Designing an antibody Fv against a Schaedlerella helix-turn-helix protein

The site on this helix-turn-helix domain-containing protein from Schaedlerella poses a mixed chemical problem. Its helices and loops set several arginines and a glutamate among small polar, aliphatic and aromatic side chains. A binder has to cover nonpolar surface while compensating the charged and polar groups it takes out of water.

Target sequence: MQALIRKAEMDYCRSVRTLSRTNSRNTLVKRCKNMVYQQLHSRITSKDLAEQLEVSQSYLSRLFVREEGMKLTNYIAHVKIEAAKKKLLYTRDSYEEIAYALGFSTQSHFGQVFKKYAGMTPGQYQKLYRN

Starting Fv, heavy-chain and light-chain variable domains: VH: QVQLQQSGADLVRPGASVKLSCTASGFTVANRDIHWVKQRPEQGLEWIGRIFLQFDDIKYAPKFQDKATLTADTSSNTAYLQLSSLTSEDTAVYYCGRGHIIKSWGQGTTLTVSS VL: DIVMTQSQKLMSTSVGDRVSITCKASQIIEEELAWYQQKPGQSPKPLIYLATSRYTGVPDRFTGSGSGTDFTLTINNVQSDDLADYFCLQFYDDVRTFGAGTKLELK

This is the structural model for those sequences.
């Protein structure tokens, strides 16, 4: 992880030019990412995002992989789990409250997705990092 | 029914400014790309820029960076193109268009700049 | 800026012919190209998006092909109603650019 952060910093000038070209060519992807953050607390699907952006779902999905190197569905989950981590550390919300607040249908599903992306359960994460 | 209704033809003097309007119906102007396109007589189409008001995301073609200002007003559901320091080169039909790939087009506004 | 070149400014044809209108990009734009039809006194009408996909209501005698830098709009069995100007548009870059257009007229 430190090496990845360092690589990003080393490539900053070149990466800014590359990211600017990518961002210039991929306003749709940048807008899609902003929409994910703005709609974080609701159920978000790639279909819904494609409809809001007035493009086909297949085009949006292909473009997102091209520019970000990951599937849009995985990106949505990742953003939600990062928000869940903050709620686990800085609020008194129950796991069910967190799941509902982030648009998961059940606490069980939330726990499965959390473990997949964080590498541990919400309870394990809270115990490890909460002061 | 998606529609873009543009303001009527306008005749203005060189050196003035003008503000052309594009009123949306069937959708909210603030959460869609609204593009502006210039077409001089017997000539092709030139992309001026686009606005996505919801994210304060405005982009101009380099040629129009100092000529055009794009705005939109949510309460009237209207997008605007302001053109400054008008010259005869600004005489054209101006279109607004909606969508990432411009799909819905307004009917156009004829602007004539004449002394 | 990405330059879109339509090398044919004017094409003469007859009803029933097959016509191919070309558009070349100054760099690779993959399939992010659209085609428009414009008749005198009218706004542009969308025909094709993503190089090959027809919009609803566009006759299937209009076909788009190509990817990368070289694109073609083909009109099979040209009708008198097809006499118009045709423009390509790239949306690969946030700064959109149009081709200069190709006018289709009867011989």
């Amino acid at each position: 992880m430190q090496a990845l952060i360092r690589k990003a910093e080393m490539d900053y000038c070149r990466s800014v030019r590359t990211l600017s070209r990518t961002n210039s060519r991929n306003t749709l992807v940048k807008r899609c990412k902003n929409m994910v953050y703005q709609q974080l607390h609701s159920r978000i699907t790639s279909k819904d995002l494609a409809e809001q952006l007035e493009v086909s779902q297949s085009y949006l999905s292909r473009l997102f992989v091209r520019e970000e190197g990951m599937k849009l569905t995985n990106y949505i989950a990742h953003v939600k789990i990062e928000a869940a981590k903050k709620k686990l550390l800085y609020t008194r919300d129950s796991y069910e409250e967190i799941a509902y607040a982030l648009g998961f249908s059940t606490q069980s599903h939330f726990g499965q997705v959390f473990k997949k992306y964080a590498g541990m359960t919400p309870g394990q994460y809270q115990k490890l990092y909460r002061n | 029914q998606v529609q873009l209704q543009q303001s009527g033809a306008d005749l203005v003097r060189p050196g003035a400014s003008v503000k052309l309007s594009c009123t949306a119906s069937g959708f909210t102007v603030a959460n869609r790309d609204i593009h502006w396109v210039k077409q001089r007589p017997e000539q092709g189409l030139e992309w001026i820029g686009r606005i996505f008001l919801q994210f304060d995301d405005i982009k101009y073609a380099p040629k129009f960076q100092d000529k055009a200002t794009l705005t939109a007003d949510t309460s009237s559901n209207t997008a605007y193109l302001q053109l400054s320091s008008l010259t005869s080169e600004d005489t054209a039909v101006y279109y607004c268009g909606r969508g990432h790939i411009i799909k819905s087009w307004g009917q156009g506004t004829t602007l004539t700049v004449s002394s | 800026d990405i330059v879109m070149t339509q090398s044919q400014k004017l094409m003469s044809t007859s009803v029933g012919d097959r016509v191919s209108i070309t558009c070349k990009a100054s760099q690779i734009i993959e399939e992010e190209l659209a085609w428009y039809q414009q008749k005198p006194g009218q706004s542009p009408k969308p025909l094709i998006y993503l190089a090959t996909s027809r919009y609803t209501g566009v006759p299937d005698r209009f076909t788009g092909s190509g990817s990368g830098t070289d694109f073609t709009l083909t009109i099979n069995n040209v009708q008198s109603d097809d006499l118009a100007d045709y423009f390509c548009l790239q949306f690969y870059d946030d700064v959109r650019t149009f081709g200069a257009g190709t006018k289709l007229e009867l011989k």

All structures and binding effects here are computed, and none is measured. Numbering is sequential along each chain and follows no antibody scheme. Each design is made from the running best and compared with it, beginning with the starting Fv.

1. Quick check on heavy-chain F52Y/light-chain Y92F: gain, loss or wash? Prediction: a gain. Heavy-chain position 52, in CDR-H2, lies against target R31 with either ring. In CDR-L3, light-chain Y92 packs against target R25 and hydrogen bonds to it. Phenylalanine keeps the packing and gives up that bond, while backbone hydrogen bonding to target S24 appears. The backbone of light-chain D94 also pairs with that of target T22. The loop may be settling closer to the target, but neither substitution can be credited alone. Both are carried forward.

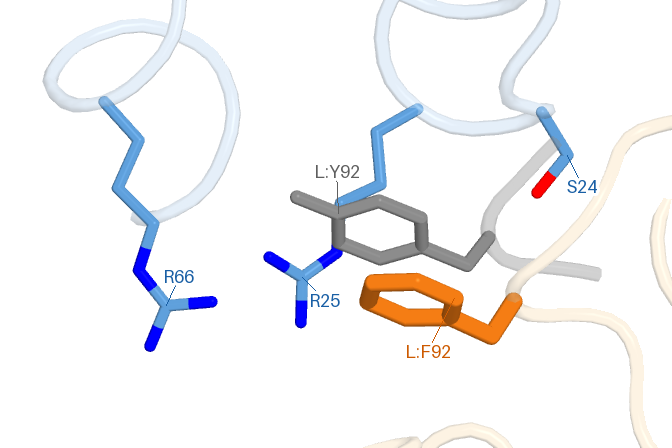
Light-chain Y92F with target S24, R25 and R66; in the close-ups the old side chain is gray, the new one orange and the target's residues blue. Only one of the repeated predictions is pictured each time, with dashes for its possible hydrogen bonds; the text follows the consensus of the predictions, so the two can differ.

2. Does heavy-chain D33Y leave binding intact? Prediction: no, it severely impairs binding. Heavy-chain D33, in CDR-H1, forms a salt bridge with target R31. With tyrosine there, the complex cannot be modelled reliably, so there are no new contacts to read. Replacing a small counter-charge with a bulky neutral ring probably leaves the arginine both crowded and less well compensated. The running best keeps its aspartate.

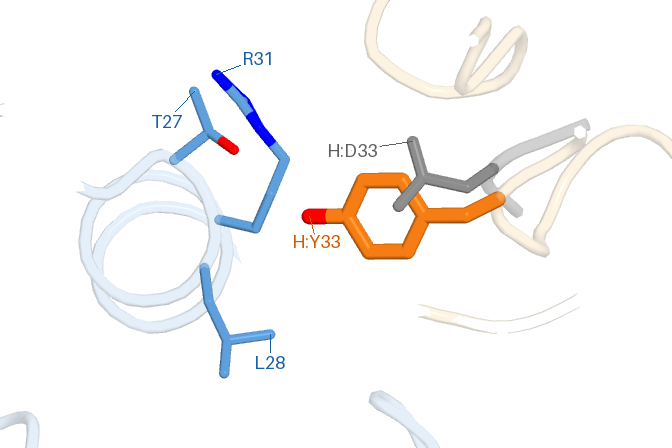
Heavy-chain D33Y with target T27, L28 and R31.

3. Is the light-chain T52S variant expected to keep, gain or lose binding? Prediction: likely to keep it. This CDR-L2 position makes no consistent contact with the target as threonine or serine, so losing a methyl group plausibly matters little. Elsewhere, light-chain E32 gains packing against target R25 and light-chain F92 loses a backbone hydrogen bond to target S24, with no net effect. The substitution is not adopted.

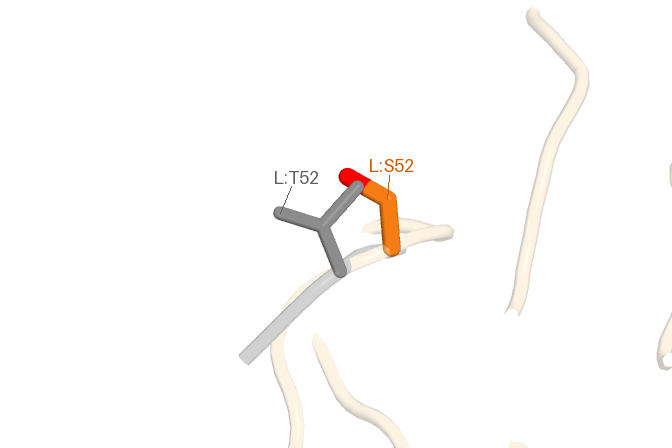
Light-chain T52S, with no target residue near enough to be drawn.

4. Is the heavy-chain R50Y variant a poorer binder than the running best? Prediction: yes, a far poorer one. Heavy-chain R50, in CDR-H2, sits close to target R31, an apparently unfavorable meeting of positive charges. Yet the tyrosine variant yields no dependable binding geometry. The contacts do not explain this. The arginine may organize neighboring acidic side chains, or the ring may simply not fit. R50 stays in the heavy chain, and a like-charge pair proves an unreliable guide to what can be replaced.

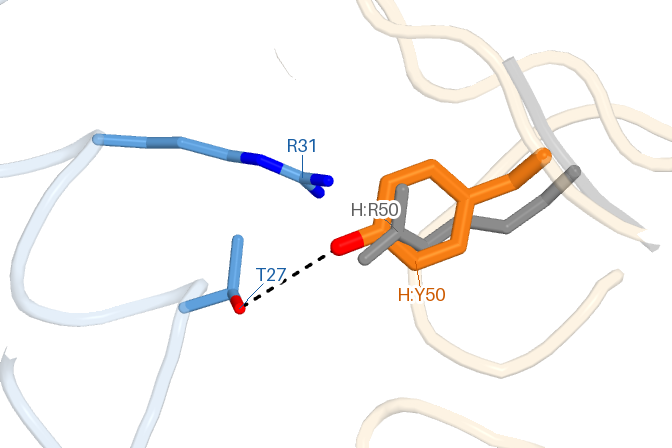
Heavy-chain R50Y with target T27 and R31.

5. Light-chain L50I: gain, loss or wash? Prediction: a loss. Both isomers rest against target Y59 from CDR-L2. The changes appear in CDR-L1, where light-chain E30 loses its salt bridge with target R25 and light-chain E32 gains one with target R66. Isoleucine branches closer to the backbone, so it may meet the tyrosine ring differently and shift the neighboring charges. Leucine is retained.

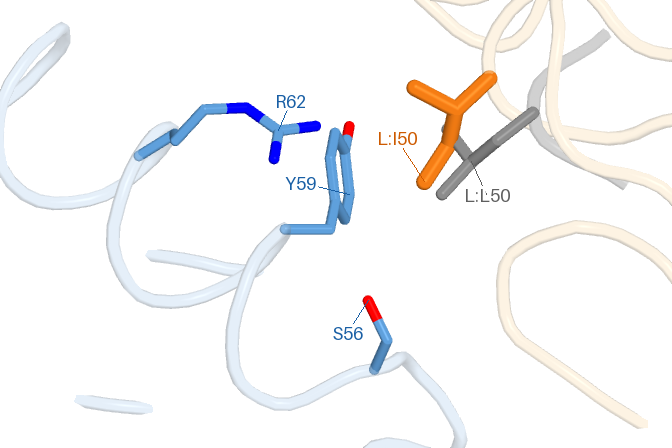
Light-chain L50I with target S56, Y59 and R62.

6. Does binding survive light-chain E32M/L50K intact? Prediction: no, binding is impaired. Light-chain E32, in CDR-L1, forms a salt bridge with target R25 and both packs against and hydrogen bonds to target Y59. Methionine offers only packing against R25. Light-chain K50 still lies against Y59 and adds a hydrogen bond to target S56. Light-chain D94 gains contact with target T22, but light-chain E31 loses its salt bridge with target R62. Removing an acid and adding a base probably suits this arginine-rich surface poorly, though their separate effects are unknown. Neither is kept.

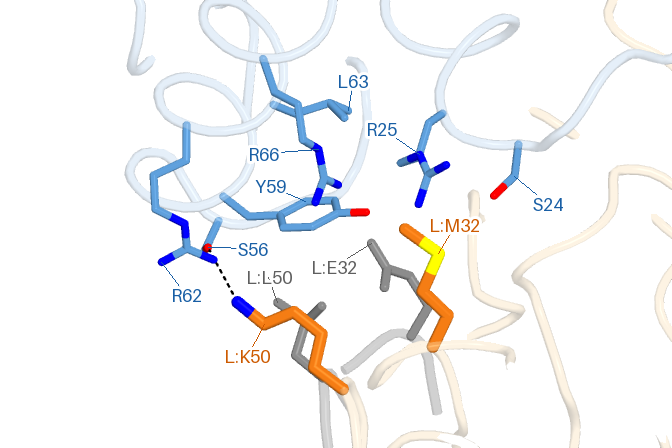
Light-chain E32M/L50K with target S24, R25, S56, Y59, R62, L63 and R66.

7. Should heavy-chain R32G/light-chain L50G be expected to keep, gain or lose binding? Prediction: likely to lose binding. Heavy-chain R32, in CDR-H1, packs against target E54 and pairs with its charge, while light-chain L50 covers target Y59. Neither glycine keeps a lasting contact. Light-chain F92 and D94 also lose backbone hydrogen bonds to target S24 and T22, respectively. New contacts arise from light-chain E31 to target R66, light-chain E32 to target R25 and light-chain Y49 to target S56, but they apparently cannot make up for the missing side chains. The running best is unchanged.

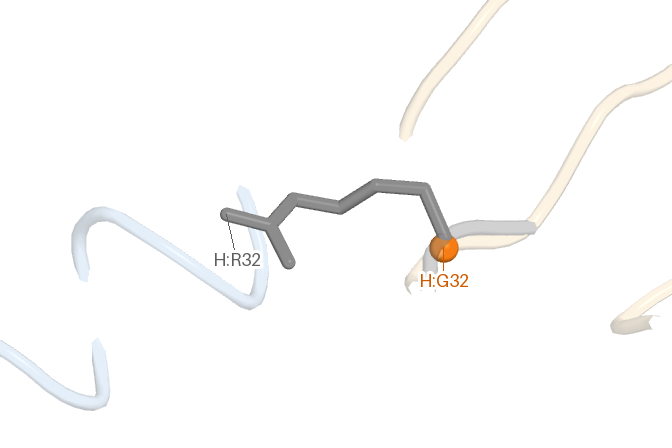
Heavy-chain R32G, with the old binder laid onto the new pose and no target residue near enough to be drawn.

8. Is the heavy-chain H100F variant a poorer binder than the running best? Prediction: no, it is a better binder. At this CDR-H3 position, histidine and phenylalanine both pack against target S24, L28 and V55. With the partners unchanged, the likely difference is the quality of the fit. Phenylalanine presents a larger, wholly nonpolar ring to the leucine and valine, and it has no ring nitrogens needing hydrogen bonds. This design becomes the running best.

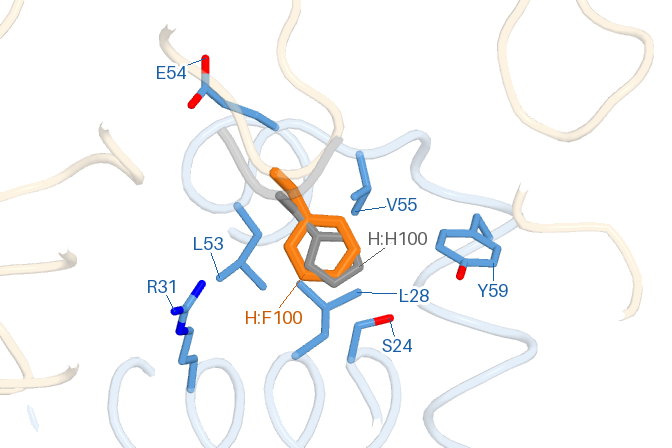
Heavy-chain H100F with target S24, L28, R31, L53, E54, V55 and Y59.

9. Quick check on heavy-chain F100Y/light-chain S53K: gain, loss or wash? Prediction: a large loss. Heavy-chain Y100 still meets target L28 and V55 but no longer target S24. Light-chain position 53, in CDR-L2, has no stable target contact before or after. Light-chain F91 and F92 lose backbone hydrogen bonds to S24, and light-chain E30 loses its salt bridge with target R25. Heavy-chain F55 gains packing against target Q38, and light-chain E32 a salt bridge with target R66. The added hydroxyl may fit badly in a nonpolar spot, although the extra positive charge could also contribute. Both are discarded.

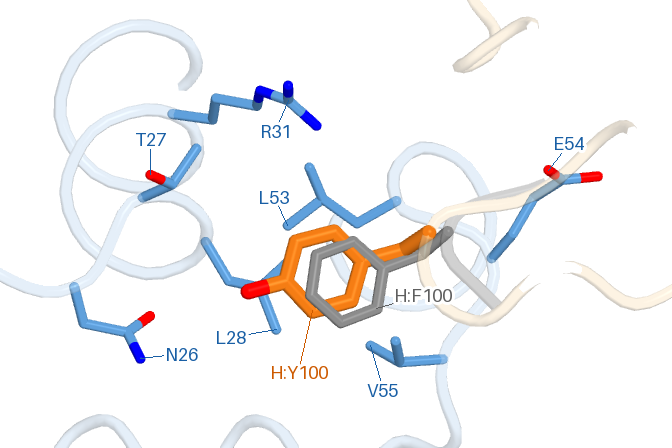
Heavy-chain F100Y with target N26, T27, L28, R31, L53, E54 and V55.

10. Does heavy-chain K103F leave binding intact? Prediction: yes, and it improves it. Heavy-chain K103, in CDR-H3, holds no regular contact with the target, whereas phenylalanine packs against target E54. Heavy-chain F55 also picks up contact with target Q38. Lysine might seem the natural partner for a glutamate, but heavy-chain R32 and R98 already supply positive charge there. A ring covering the glutamate's nonpolar stem is plausibly more useful. The substitution is carried forward.

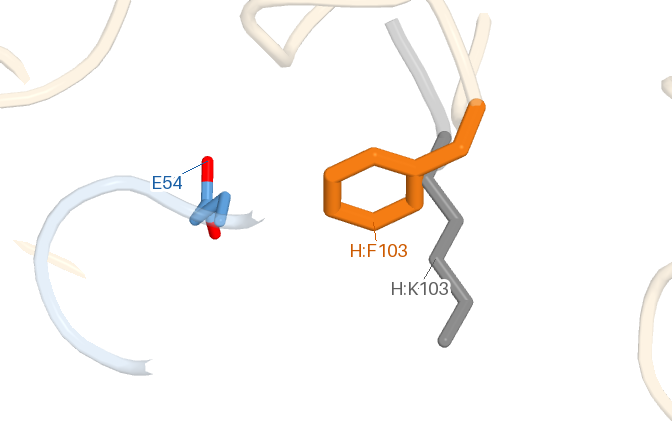
Heavy-chain K103F with target E54.

11. Would the heavy-chain F100N/light-chain E30D variant keep, gain or lose binding? Prediction: likely to lose a great deal. In the running best, heavy-chain F100 covers target S24, L28 and V55, and light-chain E30, in CDR-L1, forms salt bridges with target R25 and R66. The variant has no trustworthy bound structure. Asparagine is small and polar for that patch, and aspartate keeps the charge but shortens its reach. Either could be responsible, and neither is adopted.

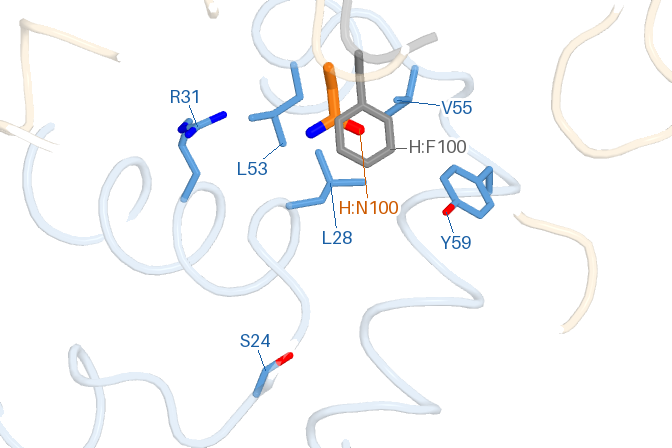
Heavy-chain F100N with target S24, L28, R31, L53, V55 and Y59.

12. Is the light-chain F91W/D94Q variant a poorer binder than the running best? Prediction: yes, a poorer binder. Both positions lie in CDR-L3. Light-chain W91 keeps the backbone hydrogen bond to target S24 and adds a hydrogen bond to target Y59. Light-chain D94 packs against S24 and hydrogen bonds to target T27, whereas glutamine touches target N23 and S24 without that bond. Light-chain F92 also loses a backbone hydrogen bond to S24, and heavy-chain F55 its contact with target Q38. The larger side chains may unsettle a closely fitted loop. The running best stands.

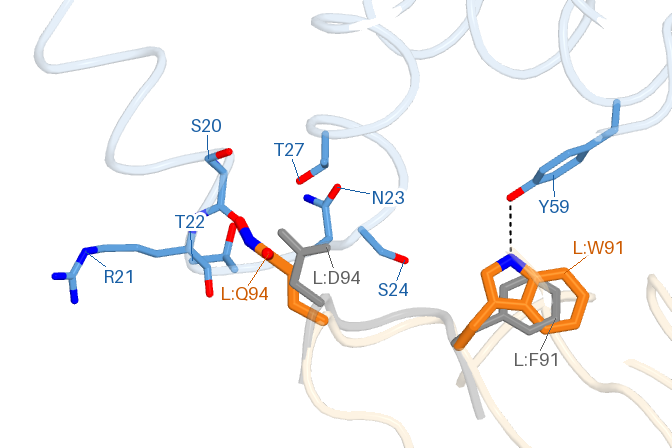
Light-chain F91W/D94Q with target S20, R21, T22, N23, S24, T27 and Y59.

13. Heavy-chain R32H/light-chain D94H: gain, loss or wash? Prediction: a large loss. The substitutions replace the arginine that pairs with target E54 and the aspartate that hydrogen bonds to target T27, and the modelling finds no convincing placement for the variant. Histidine is mostly neutral, shorter than arginine and bulkier than aspartate, so it probably imitates neither well. The damage cannot be divided between the two, and both are dropped.

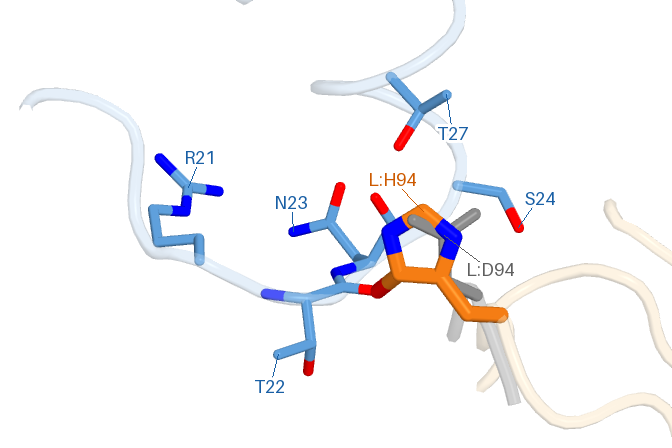
Light-chain D94H with target R21, T22, N23, S24 and T27.

14. Does light-chain R96Y leave binding intact? Prediction: yes, essentially untouched. Either side chain at this CDR-L3 position only grazes target S24, which may explain why so large a chemical change is tolerated. Light-chain D94 gains packing against target N23 and a hydrogen bond to the backbone of S24, without a net benefit. The arginine stays.

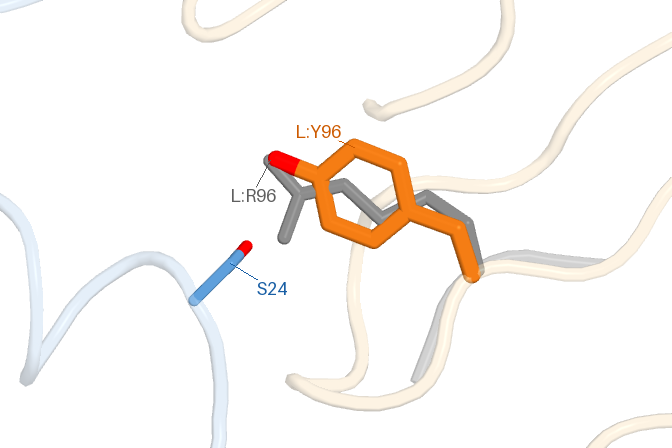
Light-chain R96Y with target S24.

15. Is the light-chain F92Y variant expected to keep, gain or lose binding? Prediction: likely to keep it. Restoring the starting tyrosine preserves the backbone hydrogen bonding to target S24, though the ring no longer packs against target R25. Those bonds therefore do not require phenylalanine. This hints that heavy-chain F52Y contributes to the gain in design 1, but the background has since changed, so that remains uncertain. The running best keeps light-chain F92.

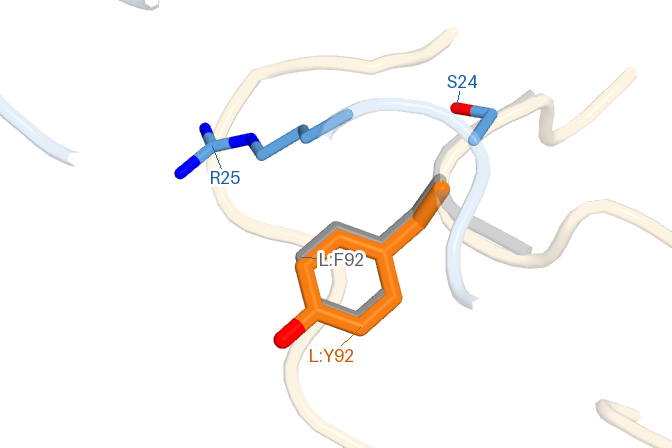
Light-chain F92Y with target S24 and R25.

16. Is the light-chain E30W/D94T variant a poorer binder than the running best? Prediction: yes, a much poorer one. No credible bound arrangement emerges. Tryptophan cannot reproduce the salt bridges from light-chain E30 to target R25 and R66, and the branched threonine may not sit as light-chain D94 does against target S24 and T27. Losing both negative charges beside a basic surface is a plausible cause, though neither substitution is tested alone. Neither is carried forward.

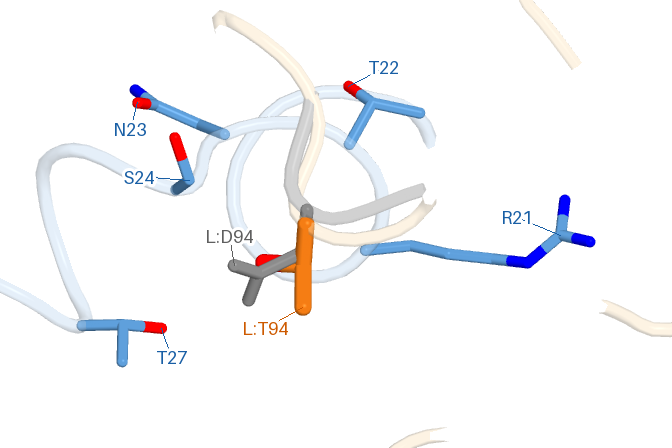
Light-chain D94T with target R21, T22, N23, S24 and T27.

17. Quick check on heavy-chain I102P: gain, loss or wash? Prediction: a wash. Neither isoleucine nor proline engages the target in any sustained way from this CDR-H3 position. Proline restricts the backbone, but the loop apparently accommodates it, even between heavy-chain F100 and F103. The substitution is not adopted.

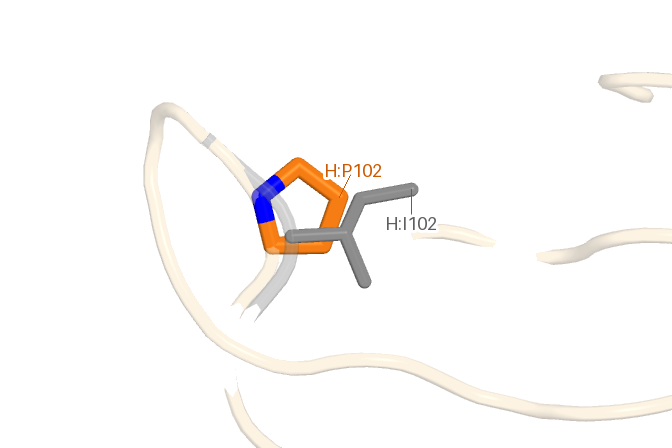
Heavy-chain I102P, with no target residue near enough to be drawn.

The overall best is design 10, which carries heavy-chain F52Y/H100F/K103F and light-chain Y92F. It is predicted to bind far better than the starting Fv, with moderate confidence in the modelled interface.

Final sequence: VH: QVQLQQSGADLVRPGASVKLSCTASGFTVANRDIHWVKQRPEQGLEWIGRIYLQFDDIKYAPKFQDKATLTADTSSNTAYLQLSSLTSEDTAVYYCGRGFIIFSWGQGTTLTVSS VL: DIVMTQSQKLMSTSVGDRVSITCKASQIIEEELAWYQQKPGQSPKPLIYLATSRYTGVPDRFTGSGSGTDFTLTINNVQSDDLADYFCLQFFDDVRTFGAGTKLELK

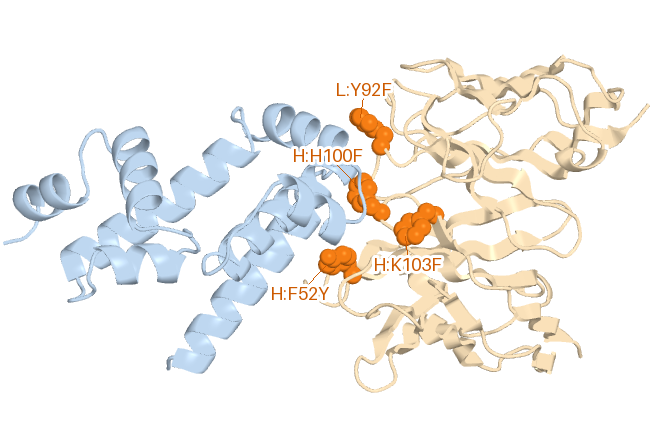
The whole final complex, with the target pale blue, the binder pale orange and the side chains that differ from the start as orange spheres.

The predictions favor a binder that combines nonpolar rings with well-placed charges. The clearest gains come from phenylalanine at heavy-chain 100, against target S24, L28 and V55, and at heavy-chain 103, against target E54. That glutamate also pairs with heavy-chain R32 and R98. Around target R31, the favored arrangement has the acids of heavy-chain D33 and D57 and the rings of heavy-chain Y52 and F55, with heavy-chain R50 left in place. Heavy-chain F55 also covers target N34, M35 and Q38, and heavy-chain Q54 hydrogen bonds to Q38.

On the light chain, the predictions favor glutamates at 30, 31 and 32 facing target R25, R62, R66 and Y59, and leucine at 50 against Y59. The backbone at light-chain 91 and 92 holds target S24, with either phenylalanine or tyrosine acceptable at 92, and light-chain D94 bonds to target T27. The substitutions tried at light-chain 52 and 96 and heavy-chain 102 make little difference.

The predictions argue against tyrosine at heavy-chain 33 or 50 and isoleucine at light-chain 50. Less firmly, because the evidence comes from paired substitutions, they disfavor polar groups at heavy-chain 100, replacing heavy-chain R32, and shortening or removing the light-chain acids that face the target.